# Mutating a helical minibinder against a bacterial nucleotidyltransferase domain

A phenylalanine projects from a helix of the target, a bacterial nucleotidyltransferase domain-containing protein, with an arginine about one turn away. Nearby lie a second hydrophobic patch and aspartate-bearing strands. An 82-residue minibinder was modelled with two helices across this surface. All structures and binding effects described here were computed, not measured.

Target sequence: MIPTEDIQAICEWAQRYDLYSVYLFGSSLEELDDSNDIDIGVEGIPRSTFFELTGKLDWVLSKPVDVVDLDSNNPFAMVVRKYGRQIYGRVRGIS

Starting binder: NNLSSEEDIKIIREALENFDKAYDDYYESMYEDFLEALKKDDDDDDDDEIKKKIIKFEKKYRRIRKKLKDMFIKVLKKLLAQ

Predicted starting complex, target first:
């Protein structure tokens, strides 16, 4: 389970970088305690900014973060957008 | 239109091949951009420091690949079981 403080920090940085959306995936969605990292997918980030954002999050979050760029129309990006938990951006199809 | 277990295996195999190709392309693009970022940020790094950063990058993206692939496989199995 991802700490509330980490979710808040992710959303603050997503706003600063004007991201379109952020999703949790992987072990961040499960209650199992065997993962030591935070897994997110992001939309709306230029590649030049991607590594800067990842570095900022690694510095401020309580756990290491794995960030996936979802802007490509790939099978893994589709799965994360559809089955991940959106924590930032416009909420579509949630209710 | 129920699928046989052999047809299900074929569908999964083809989807995984598409996944692997897409991730390979993604990884190569990310790797090229990572190397460019290293050149801009670390003029003072010697070869050993650069190698350590590359190894860390490779390990990170191998971990991400496995997580995404495991999720993708779970989703495929659910869809085929319907």
């Amino acid at each position: 389970m991802i700490p509330t403080e980490d979710i808040q920090a992710i959303c603050e940085w997503a706003q600063r970088y004007d991201l379109y959306s952020v999703y949790l995936f992987g072990s961040s969605l499960e209650e199992l305690d065997d993962s030591n990292d935070i897994d997110i997918g992001v939309e709306g980030i230029p590649r030049s900014t991607f590594f800067e954002l990842t570095g900022k999050l690694d510095w401020v979050l309580s756990k290491p973060v794995d960030v996936v760029d979802l802007d490509s129309n790939n099978p893994f990006a589709m799965v994360v957008r559809k089955y991940g938990r959106q924590i930032y951006g416009r909420v579509r199809g949630i209710s | 239109n129920n699928l046989s277990s052999e047809e299900d295996i074929k569908i999964i195999r083809e989807a995984l091949e598409n996944f692997d190709k897409a991730y390979d392309d993604y990884y190569e693009s990310m790797y090229e951009d990572f190397l460019e970022a290293l050149k801009k940020d670390d003029d003072d790094d010697d070869d050993d420091e650069i190698k350590k950063k590359i190894i860390k990058f490779e390990k990170k993206y191998r971990r991400i690949r496995k997580k995404l692939k495991d999720m993708f496989i779970k989703v495929l199995k659910k869809l085929l079981a319907q």

Each variant carried binder mutations made on the running best, initially the starting design, and was compared with it.

## A22I + F57Y

Binder Ala22 rested on target Pro75, and binder Phe57 on target Phe51. With A22I + F57Y, predicted binding stayed about where it was, and the pair was not kept. Ile22 also reached target Phe76, while Tyr57 preserved the ring contact. Both changes appeared tolerable, without net benefit.

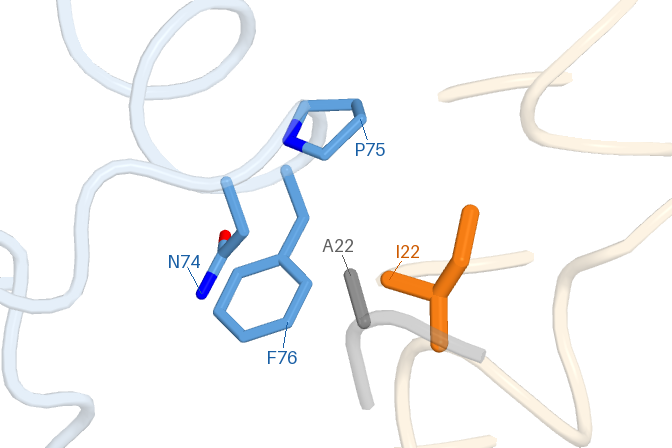
A22I beside target Pro75 and Phe76, with the old side chain gray, the new one orange and target residues blue. Only one of the repeated predictions is pictured each time, with dashes for its possible hydrogen bonds; the text counts only contacts that most of the models share.

## F72V + L79F

Binder Phe72 lay against target Pro75 and Val79, while binder Leu79 grazed target Tyr83. Once F72V + L79F was in the sequence, predicted affinity was essentially unchanged, so the starting design remained. Val72 retained only target Val79, and Phe79 found no steady partner. A ring at 72 seemed dispensable.

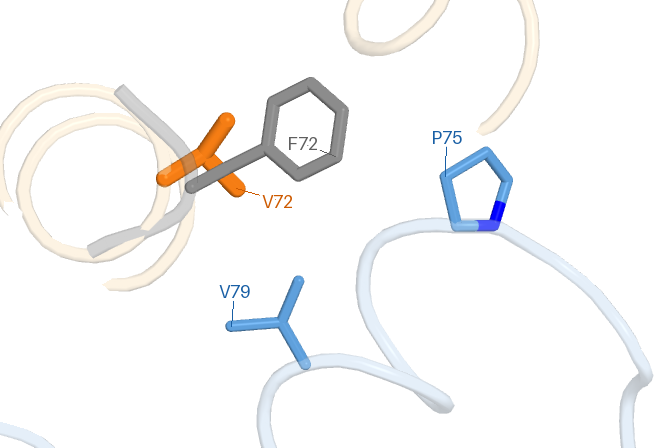
F72V beside target Pro75 and Val79.

## D33Y + L68Y

Binder Asp33 formed a salt bridge with target Arg47 and touched Phe51; binder Leu68 contacted target Phe25, Val68 and Phe76. D33Y + L68Y left an about equally good predicted binder and was set aside. Tyr33 kept the packing without the salt bridge. Tyr68 hydrogen-bonded to target Asp39 but left Phe76. The pose shifted, and gains and losses may have cancelled.

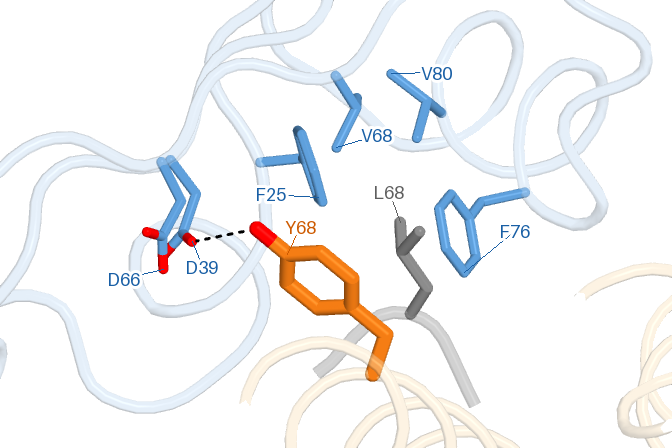
L68Y among target Phe25, Asp39, Val68 and Phe76.

## A37F + M71F

Binder Ala37 had no steady partner, whereas binder Met71 sat among target Phe25, Val79, Val80 and Tyr83. The outcome of A37F + M71F was a gain in predicted binding, making this the running best. Phe37 reached target Ser48, Phe51 and Glu52. Phe71 traded target Val79 for Gly26 and Leu29. Either ring could have helped by burying more nonpolar surface.

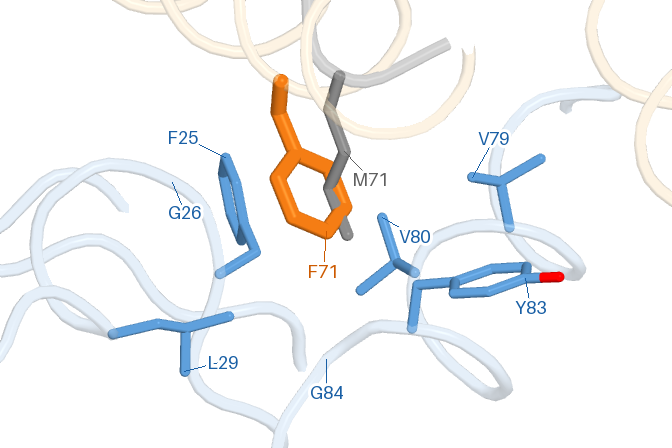
M71F among target Phe25, Gly26, Leu29, Val79, Val80 and Tyr83.

## D33W + F72T

Binder Asp33 still paired with target Arg47, and binder Phe72 now touched target Phe76 and Val79. Introducing D33W + F72T improved predicted binding, and both were carried forward. Trp33 spread across target Arg47, Phe50, Phe51 and Asp69, while Thr72 only brushed the surface. Binder Glu36 took over the Arg47 salt bridge. The broad indole may have helped, although neither mutation was tested alone.

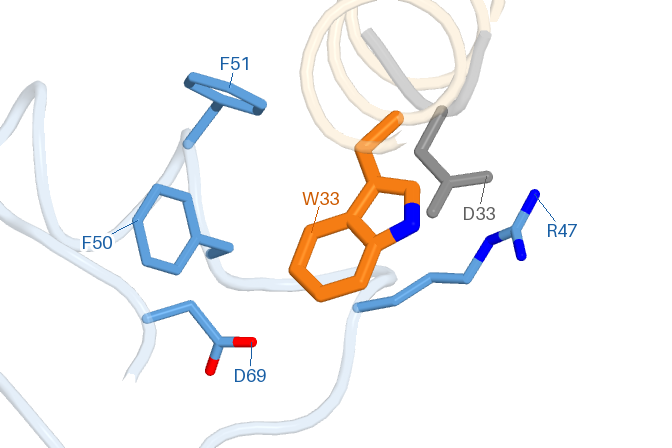
D33W beside target Arg47, Phe50, Phe51 and Asp69.

## F34W + F57V

Binder Phe34 and Phe57 both leaned on target Phe51. With F34W + F57V, predicted binding got worse, and the pair was rejected. Trp34 kept its contact, but Val57 made no steady one. Valine was probably too short to cover the target ring, though the bulkier tryptophan may also have interfered.

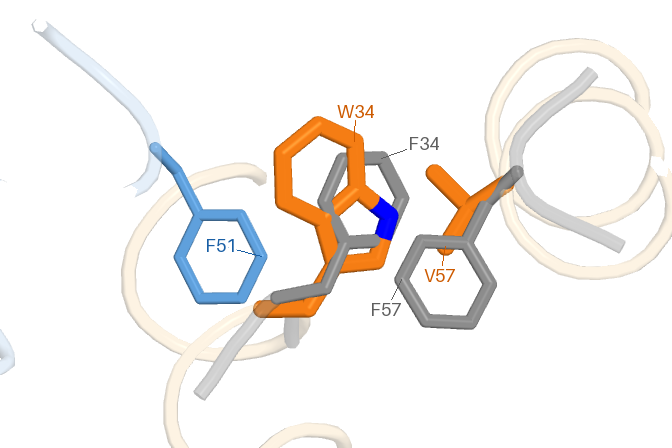
F34W and F57V around target Phe51.

## N2L + E36T

Binder Asn2 had no lasting contact, and binder Glu36 paired with target Arg47. Once N2L + E36T was in place, predicted affinity was about the same, and the running best stood. Neither new residue engaged the target. The lost salt bridge evidently mattered little, as is common for solvent-exposed ion pairs.

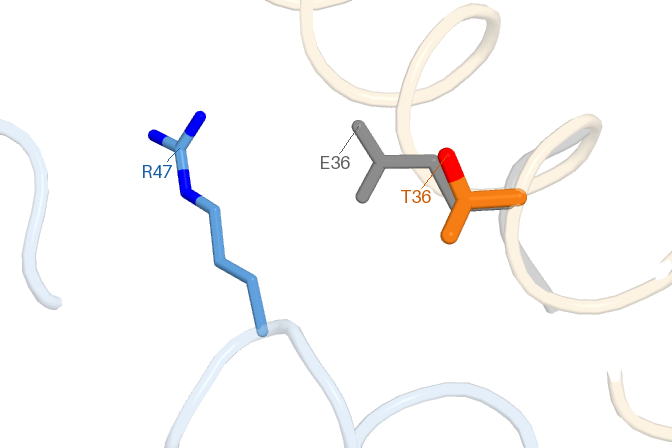
E36T near target Arg47.

## M30N + F57L

Binder Met30 nestled against target Phe50 and Phe51, the latter also touched by binder Phe57. M30N + F57L left a weaker predicted binder and was discarded. Both replacements barely reached the target, and binder Trp33 lost most of its packing. Polar asparagine and nonaromatic leucine probably covered these rings poorly.

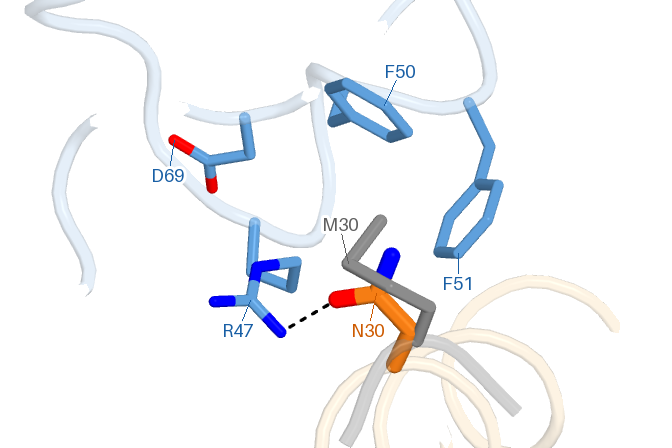
M30N near target Arg47, Phe50 and Phe51.

## F34E + K67Y

Binder Phe34 contacted target Phe51, and binder Lys67 lay against target Asp39. The outcome of F34E + K67Y was a large loss of predicted binding, so it was dropped. Glu34 still touched the target ring, while Tyr67 hydrogen-bonded to target Asp37 and lay against Asp39. Placing a carboxylate on nonpolar surface and removing a positive charge beside aspartates could both have been costly.

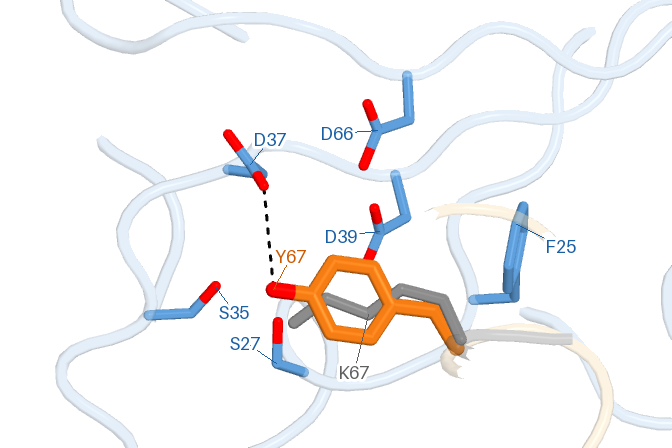
K67Y beside target Asp37, Asp39 and Asp66.

## N1K + L79H

Binder Asn1 lacked a steady partner, and binder Leu79 touched target Tyr83. Introducing N1K + L79H produced no real shift in predicted binding, and neither was retained. Lys1 stayed unengaged and His79 preserved the tyrosine contact, suggesting tolerance near both ends of the binder.

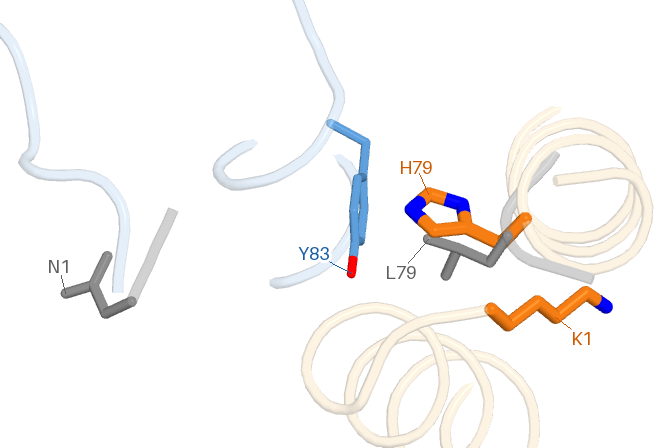
L79H and N1K, with target Tyr83.

## Y26W + K74R

Binder Tyr26 hydrogen-bonded to the backbone of target Asp69 and pressed against that residue and Phe76; binder Lys74 paired with target Glu30. With Y26W + K74R, predicted binding got worse, leaving the running best in place. Trp26 touched target Val68 and Phe76 without the hydrogen bond, and Arg74 lost the salt bridge. Similar side chains apparently could not reproduce the original geometry.

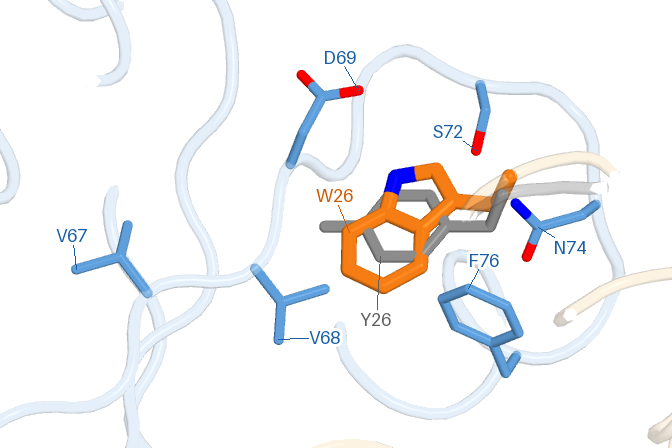
Y26W beside target Val68, Asp69 and Phe76.

## W33R + K40W

Binder Trp33 covered target Arg47, Phe50, Phe51 and Asp69, while binder Lys40 hydrogen-bonded to the backbone of target Ser48. Once W33R + K40W was in the sequence, predicted affinity hardly moved, and the pair was not adopted. Arg33 formed a salt bridge with target Asp69, perhaps offsetting repulsion from Arg47. Trp40 made no steady contact. The indole at 33 thus seemed replaceable.

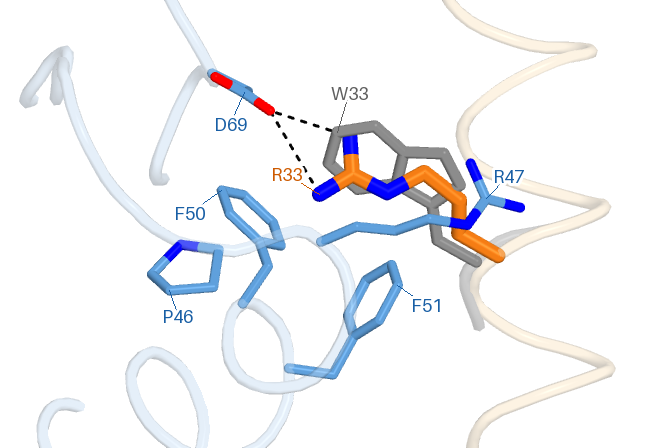
W33R beside target Arg47 and Asp69.

## Y26D + Y61F

Binder Tyr26 engaged target Asp69 and Phe76, and binder Tyr61 touched target Phe51. Y26D + Y61F left a weaker predicted binder and was rejected. Asp26 merely grazed target Asn74, and Phe61 had no steady partner. Aspartate plausibly hurt by removing both ring and backbone hydrogen bond while adding negative charge near target Asp69.

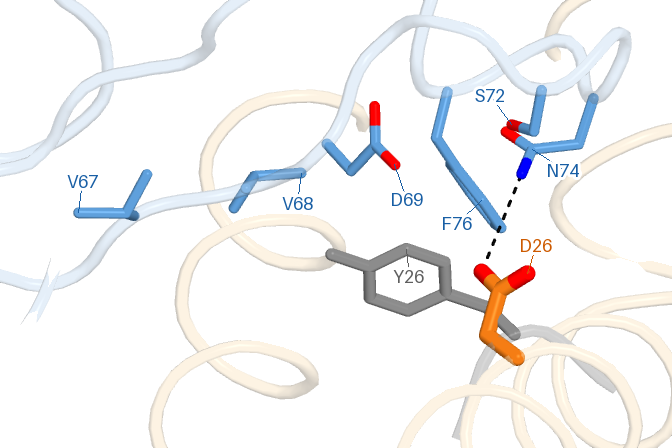
Y26D near target Asp69, Asn74 and Phe76.

## D8Q + W33S

Binder Asp8 formed a salt bridge with target Lys82 and a hydrogen bond with Tyr83; binder Trp33 spanned target Arg47, Phe50, Phe51 and Asp69. The outcome of D8Q + W33S was a gain in predicted binding and a new running best. Gln8 kept the hydrogen bond. Ser33 hydrogen-bonded to target Arg47, with which binder Ser29 and Met30 regained contact. The smaller residue may have let that arginine settle, though Gln8 could also have contributed.

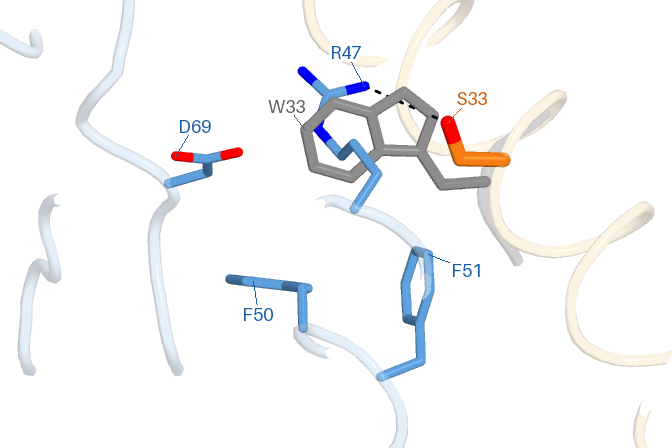
W33S beside target Arg47, Phe50, Phe51 and Asp69.

## F34Y + Y61F

Binder Phe34 rested on target Phe51, while binder Tyr61 now only skimmed target Phe50, Phe51 and Val67. Introducing F34Y + Y61F brought no clear shift in predicted binding, and the running best held. Tyr34 maintained the ring contact, and Phe61 was disengaged. This tolerance of Y61F pointed toward Y26D as the cause of the earlier loss, although the backgrounds differed.

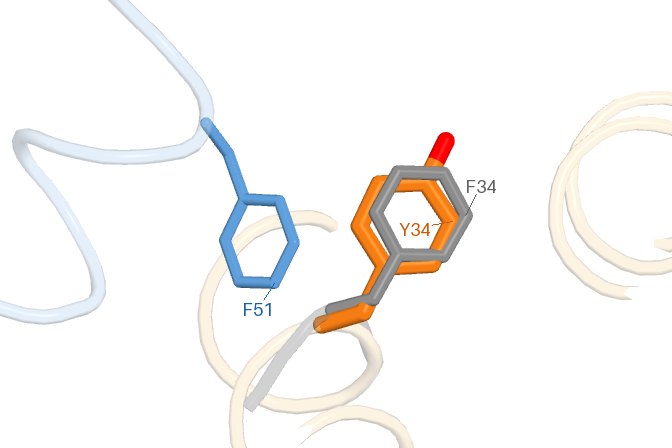
F34Y beside target Phe51.

## N1D + L68M

Binder Asn1 had no steady contact, and binder Leu68 fitted among target Phe25, Val68 and Phe76. With N1D + L68M, predicted binding got worse, and the variant was discarded. Asp1 barely reached target Lys82, while Met68 kept leucine's partners. These contacts did not explain the loss.

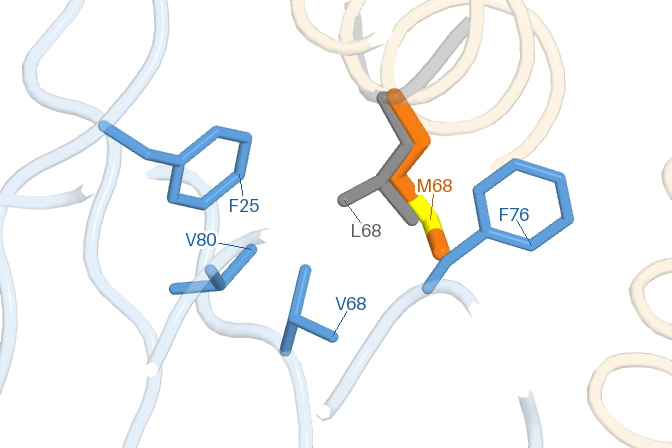
L68M among target Phe25, Val68, Phe76 and Val80.

## The resulting design

The best design was the D8Q + W33S variant, which differed from the start by D8Q + D33S + A37F + M71F + F72T. Its predicted binding was far better than the start's, and its interface was modelled with confidence.

Final binder: NNLSSEEQIKIIREALENFDKAYDDYYESMYESFLEFLKKDDDDDDDDEIKKKIIKFEKKYRRIRKKLKDFTIKVLKKLLAQ

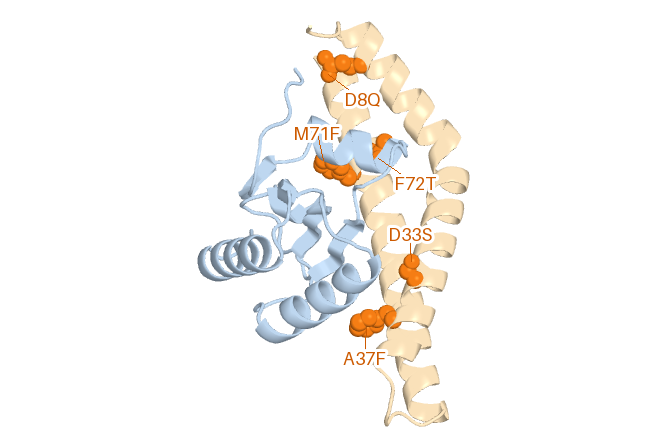
The final complex, with the target pale blue, the binder pale orange and side chains that differ from the start as orange spheres.

## What this target wants

Because mutations came in pairs, individual preferences remain inferences. Around target Phe51, the predictions favored a nonpolar cover: binder Met30, phenylalanine at 37, and phenylalanine or tyrosine at 34 and 57. At the patch around target Phe25 and Phe76, they favored binder Leu68 and Phe71, with Tyr26 supplying both a ring and a hydrogen bond to the target backbone.

Binder Lys60, Arg63, Lys67 and Lys74 complemented the target's acidic residues, although 60 and 63 were never varied. Binder position 33 accepted diverse side chains, with serine bonding to target Arg47 in the best design, and position 72 needed no ring.

The predictions argued against aliphatic replacements at binder position 57, asparagine at 30, tryptophan or aspartate at 26, and especially glutamate at 34 combined with loss of the positive charge at 67.